# A nanobody against a Phascolarctobacterium helix-turn-helix protein

A tyrosine on one of the target's helices, flanked by leucines and arginines, is the landmark of this site. The target is a DNA-binding helix-turn-helix protein from Phascolarctobacterium, and the binder is a nanobody. Every structure and binding outcome here is computed, not measured.

Target sequence: MFAEKYRSIGLNILYYRRLKGLSQEALSIKAGLTRSYISKIERGAARCGLEVFFLIAQALEVDPAELISDLPPGTESAQK

Starting nanobody: QVQLQESGGGLVQPGGSLRLSCAASGDFDSINIVGWYRQAPGHQRELVAVKNSGRYGGYTESVKGRFTISRDNARKMVYLQMNSLKPEDTAVYYCNAPSVDEYSPSDEVIDYWGQGTQVTVSS

Structure prediction before any mutation:
Amino acid sequence: MFAEKYRSIGLNILYYRRLKGLSQEALSIKAGLTRSYISKIERGAARCGLEVFFLIAQALEVDPAELISDLPPGTESAQK
Amino acid sequence: QVQLQESGGGLVQPGGSLRLSCAASGDFDSINIVGWYRQAPGHQRELVAVKNSGRYGGYTESVKGRFTISRDNARKMVYLQMNSLKPEDTAVYYCNAPSVDEYSPSDEVIDYWGQGTQVTVSS
């Protein structure tokens, strides 16, 4: 049972997509997926498999570890 | 549903600082992604900063090192601390929160926006 993990992954995808300036449509095209599927993944309504996960990470040009990463509650923002 | 209202804009000299505030009402606890965008005259609205509640803030290149996004869950507030302001930072600043409700019947991520607050940097 990993509902919280998939919701966290979806939020990380949304975060990096916006940071990279991509629409859901643009990301879906880069990843070879549908916009609807990207939307469901970001909202936690769909649980993607490993291949889709790595396609998304590749399309975002981010380390896949960043999409799995959980930060402790209350972490203040810091610029890297 | 969430409603957002910005404040803290104004006129400031180059090199000055402002702290923008965004008051949220409604179901703020359901919001995990918050952000600030800005729109200058003749330009498209652009991302300034974005924050996942459990992560560091992310920033557009032109503001890195000068701006800091933060969130206060107890007060239902999102902030943008803006330091070392430049004339190029002059814009209307908007607070933003996407809806990520998995139970939505729509496939769309719906954004909530504030009405904007003007920041003007000039001597």

Numbering is sequential along each chain, with no antibody scheme. At the start, the binder's CDR2 meets that tyrosine, Y15, while CDR1 lies against the target's L11 and CDR3 reaches its R18 and R43. Each trial edits the working design, the best so far, and is compared with it.

## The target's Y15 helix and R43 patch

In the Y56S, N96H variant, the predicted bond with the target is weaker than in the starting design. The binder's Y56 only grazes the target's Y15 and T75, while N96 in CDR3 hydrogen-bonds to target R18. The variant cannot be placed reliably, so a poor fit of histidine beside R18 is only a guess.

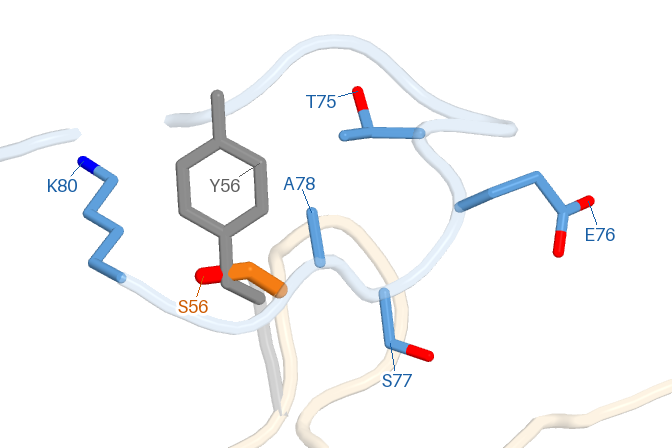
Y56S laid onto the earlier pose near target T75, E76 and S77, with the old side chain gray, the new one orange and the target blue. These views use one predicted model apiece and draw its polar contacts as dashes; the discussion ignores those that don't recur across predictions.

Introduced into the binder, N52H and V109I give a predicted affinity that is improved. In CDR2, histidine preserves asparagine's hydrogen bond to target N12 and its contact with Y15, and also reaches L11. In CDR3, isoleucine rests against target R43, where valine made only glancing contacts nearby. Both plausibly fill spare room, and both are carried forward.

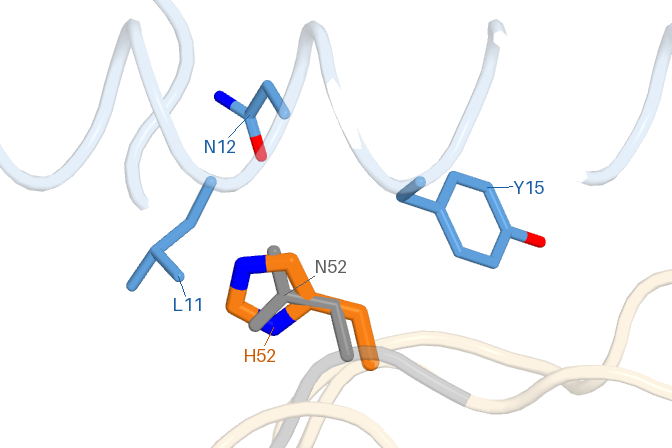
N52H beside target L11, N12 and Y15.

The sequence containing I33L and D107G is predicted to bind more loosely. Leucine in CDR1 meets the same target L11, L14 and Y15 as isoleucine. Glycine keeps backbone hydrogen bonds to target R35 and S39 but gives up aspartate's bond to S36 and salt bridge with R43. The binder's N32 and V100 also lose contacts, which gains at Y103 and E108 apparently fail to offset.

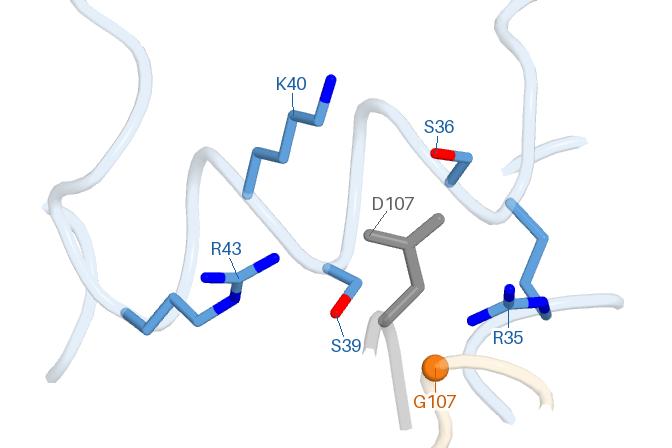
D107G beside target R35, S36, S39 and R43.

With R55N and D107E, the modelled bond is far weaker. The binder's R55 in CDR2 forms a salt bridge with target E66 and hydrogen-bonds to N12 and nearby backbone, whereas the shorter, neutral asparagine holds nothing consistently. Glutamate keeps aspartate's charge yet merely brushes target R43, so charge alone evidently doesn't preserve those contacts.

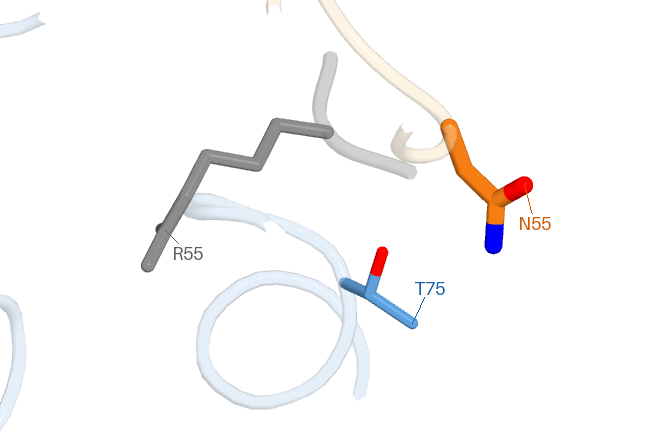
R55N near target T75, with the old binder laid onto the new pose.

R55P and G58P give a predicted affinity that is severely compromised, and no dependable pose emerges. The arginine's contacts are gone, and proline restricts the backbone at G58, where the binder hydrogen-bonds to target Y15. Distortion of CDR2 is a reasonable suspicion.

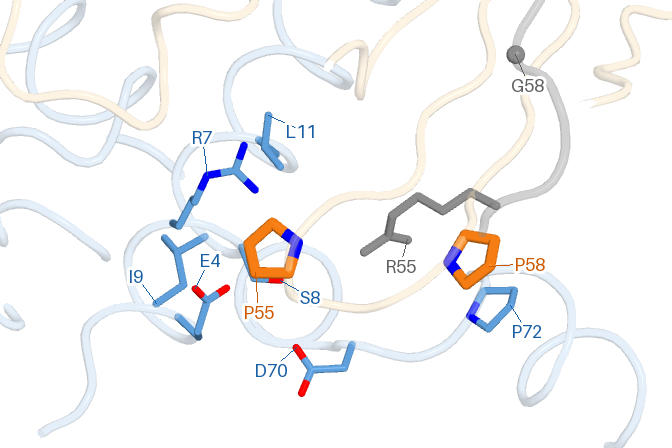
R55P and G58P laid onto the earlier pose, with target R7, L11 and D70 among the residues drawn.

The sequence containing V100L and D107W is expected to bind about as tightly as the working design. Leucine stays on target L11 and trades R43 for L14. Tryptophan forfeits the salt bridge but lies against target K40, R43 and A45, while the binder's E102 and E108 gain backbone hydrogen bonds to R43. These changes may cancel, and neither edit is kept.

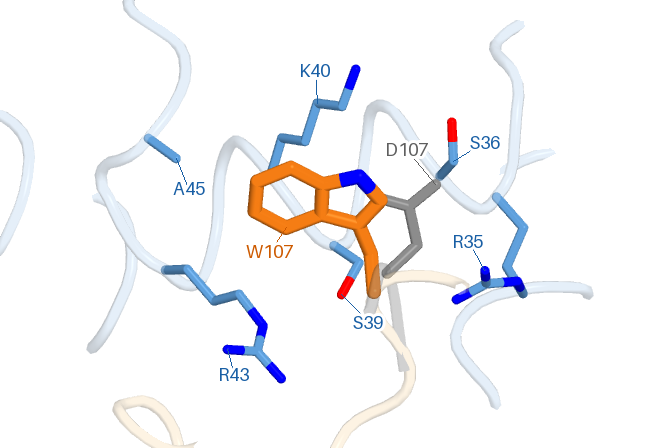
D107W beside target S39, K40, R43 and A45.

## The target's leucines and the binder loops around them

In the N32V, V50I, D107G variant, the predicted bond is stronger. V32 in CDR1 drops a hydrogen bond to target R7 but offers L11 a nonpolar partner. I50 in CDR2 adds target R18 to valine's contacts with Y15 and L19, and the G107 backbone bonds to target S39 and R43. Since D107G also appeared in a losing pair, its effect may depend on its companions. All three edits join the working design.

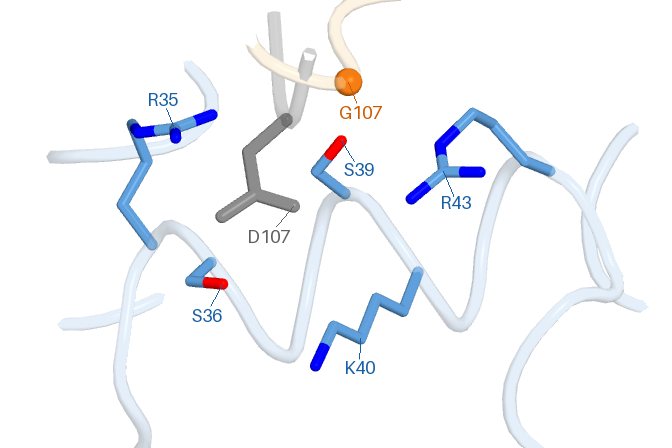
D107G beside target R35, S39, K40 and R43.

G54A and G107A give a computed affinity that is roughly conserved. Position 54 in CDR2 skims the target with either residue. A107 retains the backbone bond to target R43 but loses the one to S39, and the binder's V100 replaces Y103 against R43. The added methyl groups seem tolerated, but the glycines stay.

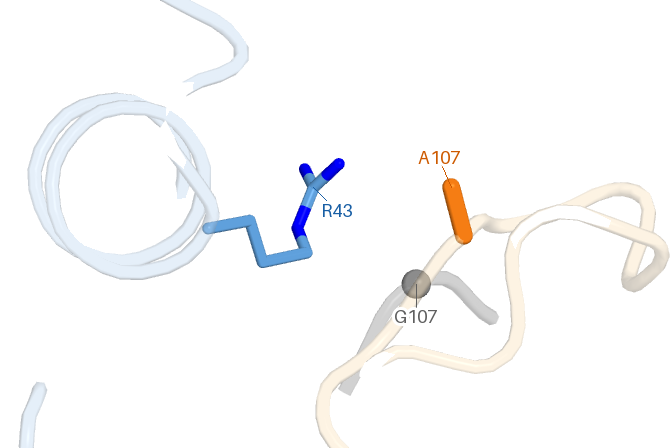
G107A beside target R43.

The sequence containing I33V and Y59I is predicted to bind more loosely. The binder's I33 covers target L11 and Y15, while the smaller valine meets only L14. Position 59 in CDR2 hardly reaches target L19 before or after, making reduced nonpolar contact at 33 the likelier explanation, though it isn't isolated.

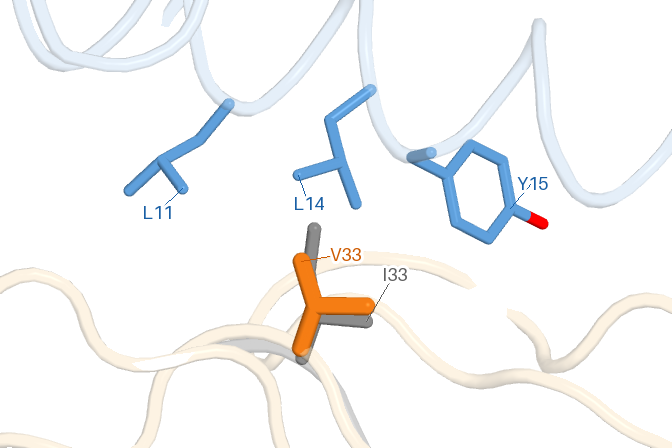
I33V beside target L11, L14 and Y15.

In the Y56V, P98K variant, the predicted bond is far weaker. The binder's Y56 makes a backbone hydrogen bond to target Y15, and P98 in CDR3 sits against target L14. The model finds no convincing arrangement for the variant. Lysine may be unwelcome beside a leucine, and removing proline may loosen the loop.

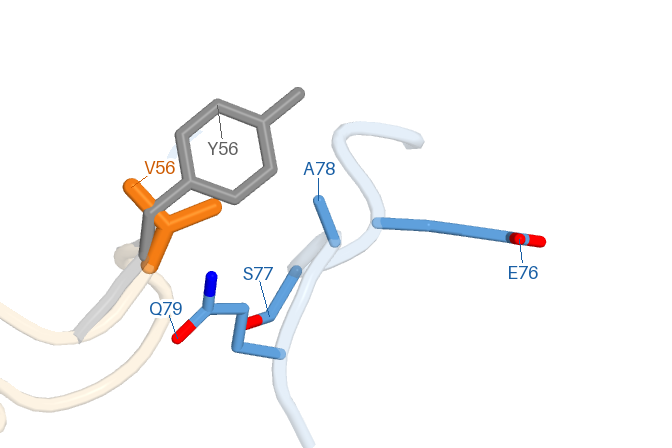
Y56V laid onto the earlier pose near target E76, S77, A78 and Q79.

## CDR3 at the target's arginines and CDR2 at its acidic residues

Introduced together, E102A and Y103R give an improved predicted affinity. The binder's E102 has no consistent partner at this stage, but alanine nestles against target A45 and hydrogen-bonds through its backbone to R43. R103 gives up tyrosine's contact with R43 and finds no lasting replacement. Meanwhile the binder's D101 backbone gains a bond to R43, and K51 pairs with target E76. The loop may simply sit better, and both edits are kept.

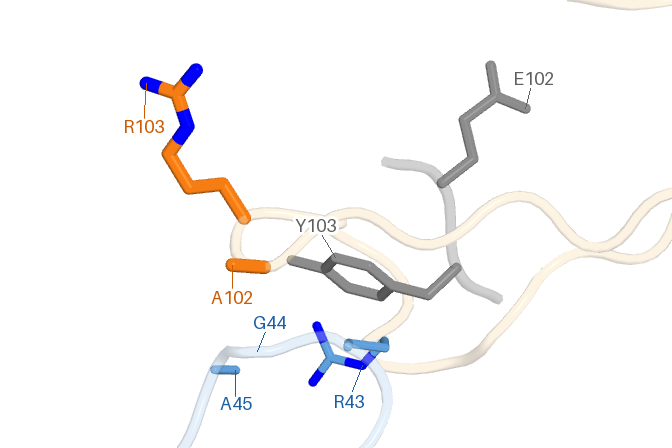
E102A and Y103R near target R43, G44 and A45, with the old binder laid onto the new pose.

The sequence containing I50R, K51S and I109R is predicted to bind far more loosely, with no trustworthy pose. Serine cannot reproduce K51's salt bridge with target E76. The binder's isoleucines lie against target R18 and R43, respectively, and neighboring leucines, so arginines there probably bring repulsion and spoil nonpolar contact.

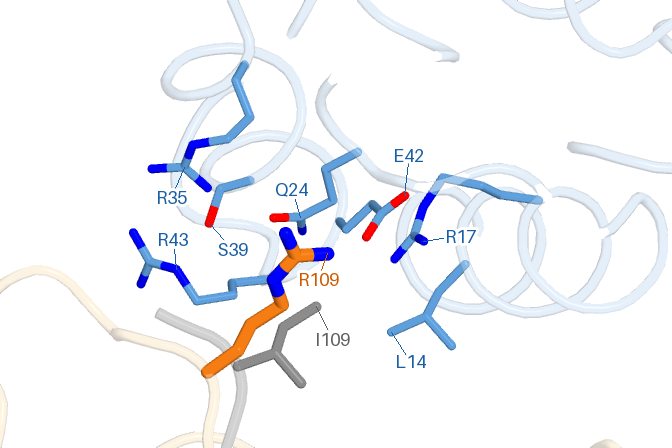
I109R laid onto the earlier pose near target L14, E42 and R43.

In the V32W, Y56Q, G58F variant, the modelled bond is far weaker. Tryptophan spreads from target L11 to S8, D70 and P73, but glutamine scarcely keeps tyrosine's contact with Y15. Phenylalanine reaches target L19 and loses glycine's backbone bond to Y15. The binder shifts, and its L47, R55 and D101 lose contacts, although R55 finds target Y16. The added bulk may displace it.

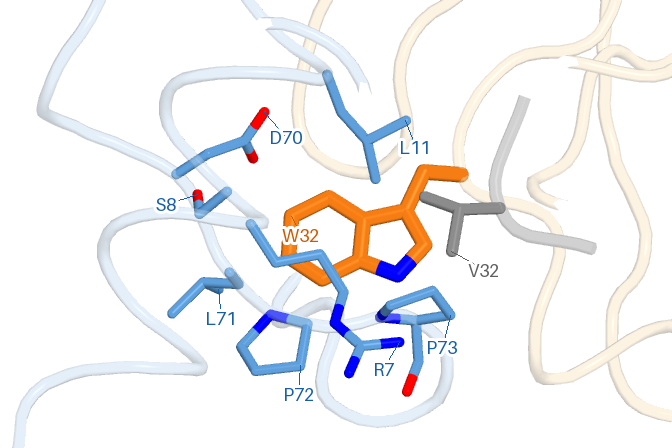
V32W beside target S8, L11, D70 and P73.

D101E and D111G give a predicted affinity that is badly compromised. In CDR3, the D101 backbone bonds to target R43 and D111 forms a salt bridge with target R18. Glycine cannot supply that charge, which is a plausible cause, but the variant's placement is too uncertain to tell.

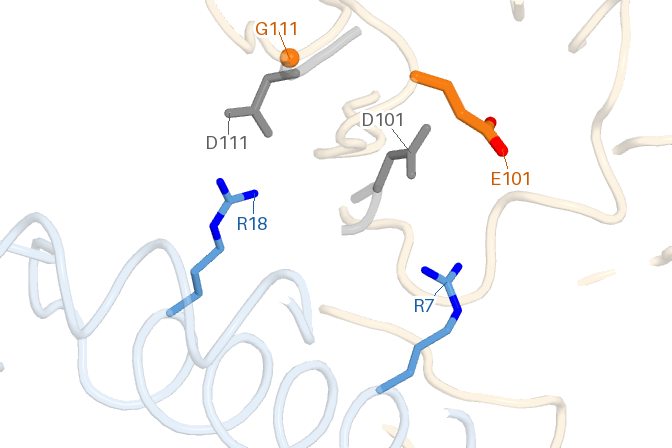
D101E and D111G laid onto the earlier pose near target R7 and R18.

The sequence containing I33W, R55M and I109K is expected to bind far more loosely, and its pose is unresolved. Tryptophan may crowd I33's place among target L11, L14 and Y15. Methionine cannot maintain R55's salt bridge, now with target D70, and lysine puts positive charge where I109 meets target L14 and R43.

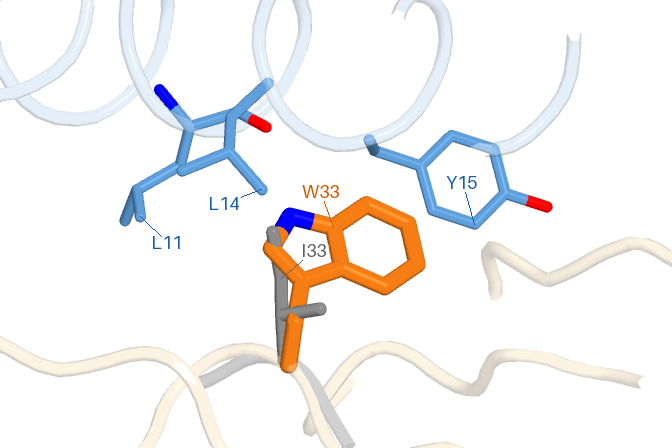
I33W laid onto the earlier pose near target L11, L14 and Y15.

With I50V and R103Y, both returns to starting residues, the predicted bond is far weaker. Valine loses target R18. Tyrosine regains target R43, but the binder's D101 and G107 lose their backbone bonds to it, and the salt bridge from K51 to target E76 disappears. Tyrosine may disturb the loop's grip, though the shorter valine could matter too.

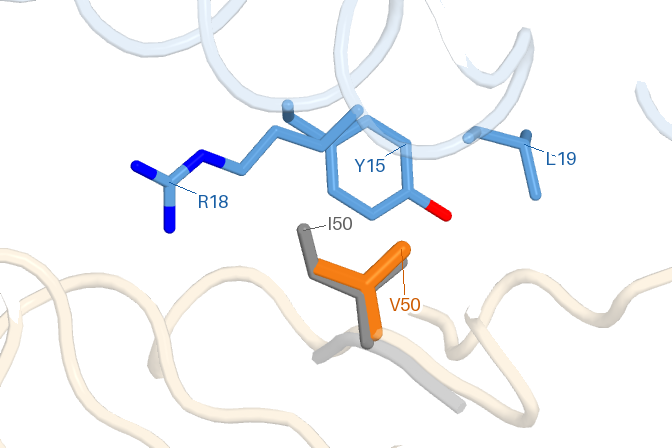
I50V beside target Y15, R18 and L19.

## What this target wants from a binder

The best design carries N32V, V50I, N52H, E102A, Y103R, D107G and V109I. It is predicted to bind far better than the start, with moderate confidence in the interface.

Final nanobody: QVQLQESGGGLVQPGGSLRLSCAASGDFDSIVIVGWYRQAPGHQRELVAIKHSGRYGGYTESVKGRFTISRDNARKMVYLQMNSLKPEDTAVYYCNAPSVDARSPSGEIIDYWGQGTQVTVSS

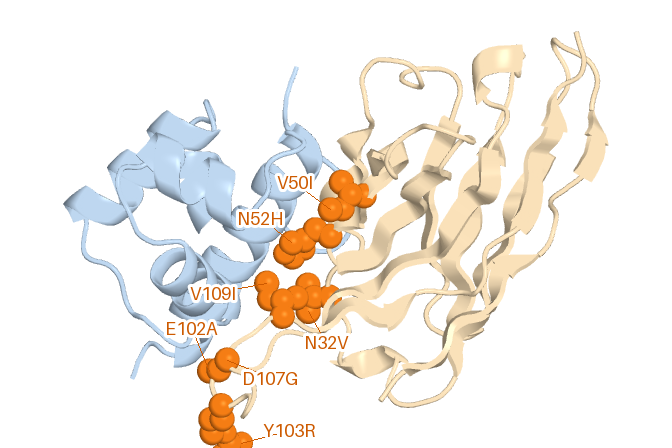
The whole final complex, with the target pale blue, the binder pale orange and side chains that differ from the start as orange spheres.

Because edits came in groups, individual preferences remain inferences. The predictions favor medium-sized nonpolar side chains over the target's L11, L14, Y15 and L19, supplied by the binder's V32, I33, I50, P98, V100 and I109. They also favor H52 at target N12, with Y56 and G58 beside Y15.

Around that core, the preferred designs pair binder D111 and N96 with target R18, R55 with target D70, and K51 with target E76. Target R43 is held largely by CDR3 backbone, with a small residue at 102 and more latitude at 107. R103 belongs to the favored combination despite lacking a stable contact.

The models argue against positive charges at binder positions 50, 98 and 109, prolines at 55 and 58, large aromatics at 32, 33 and 58, and removing the charge from R55 or D111.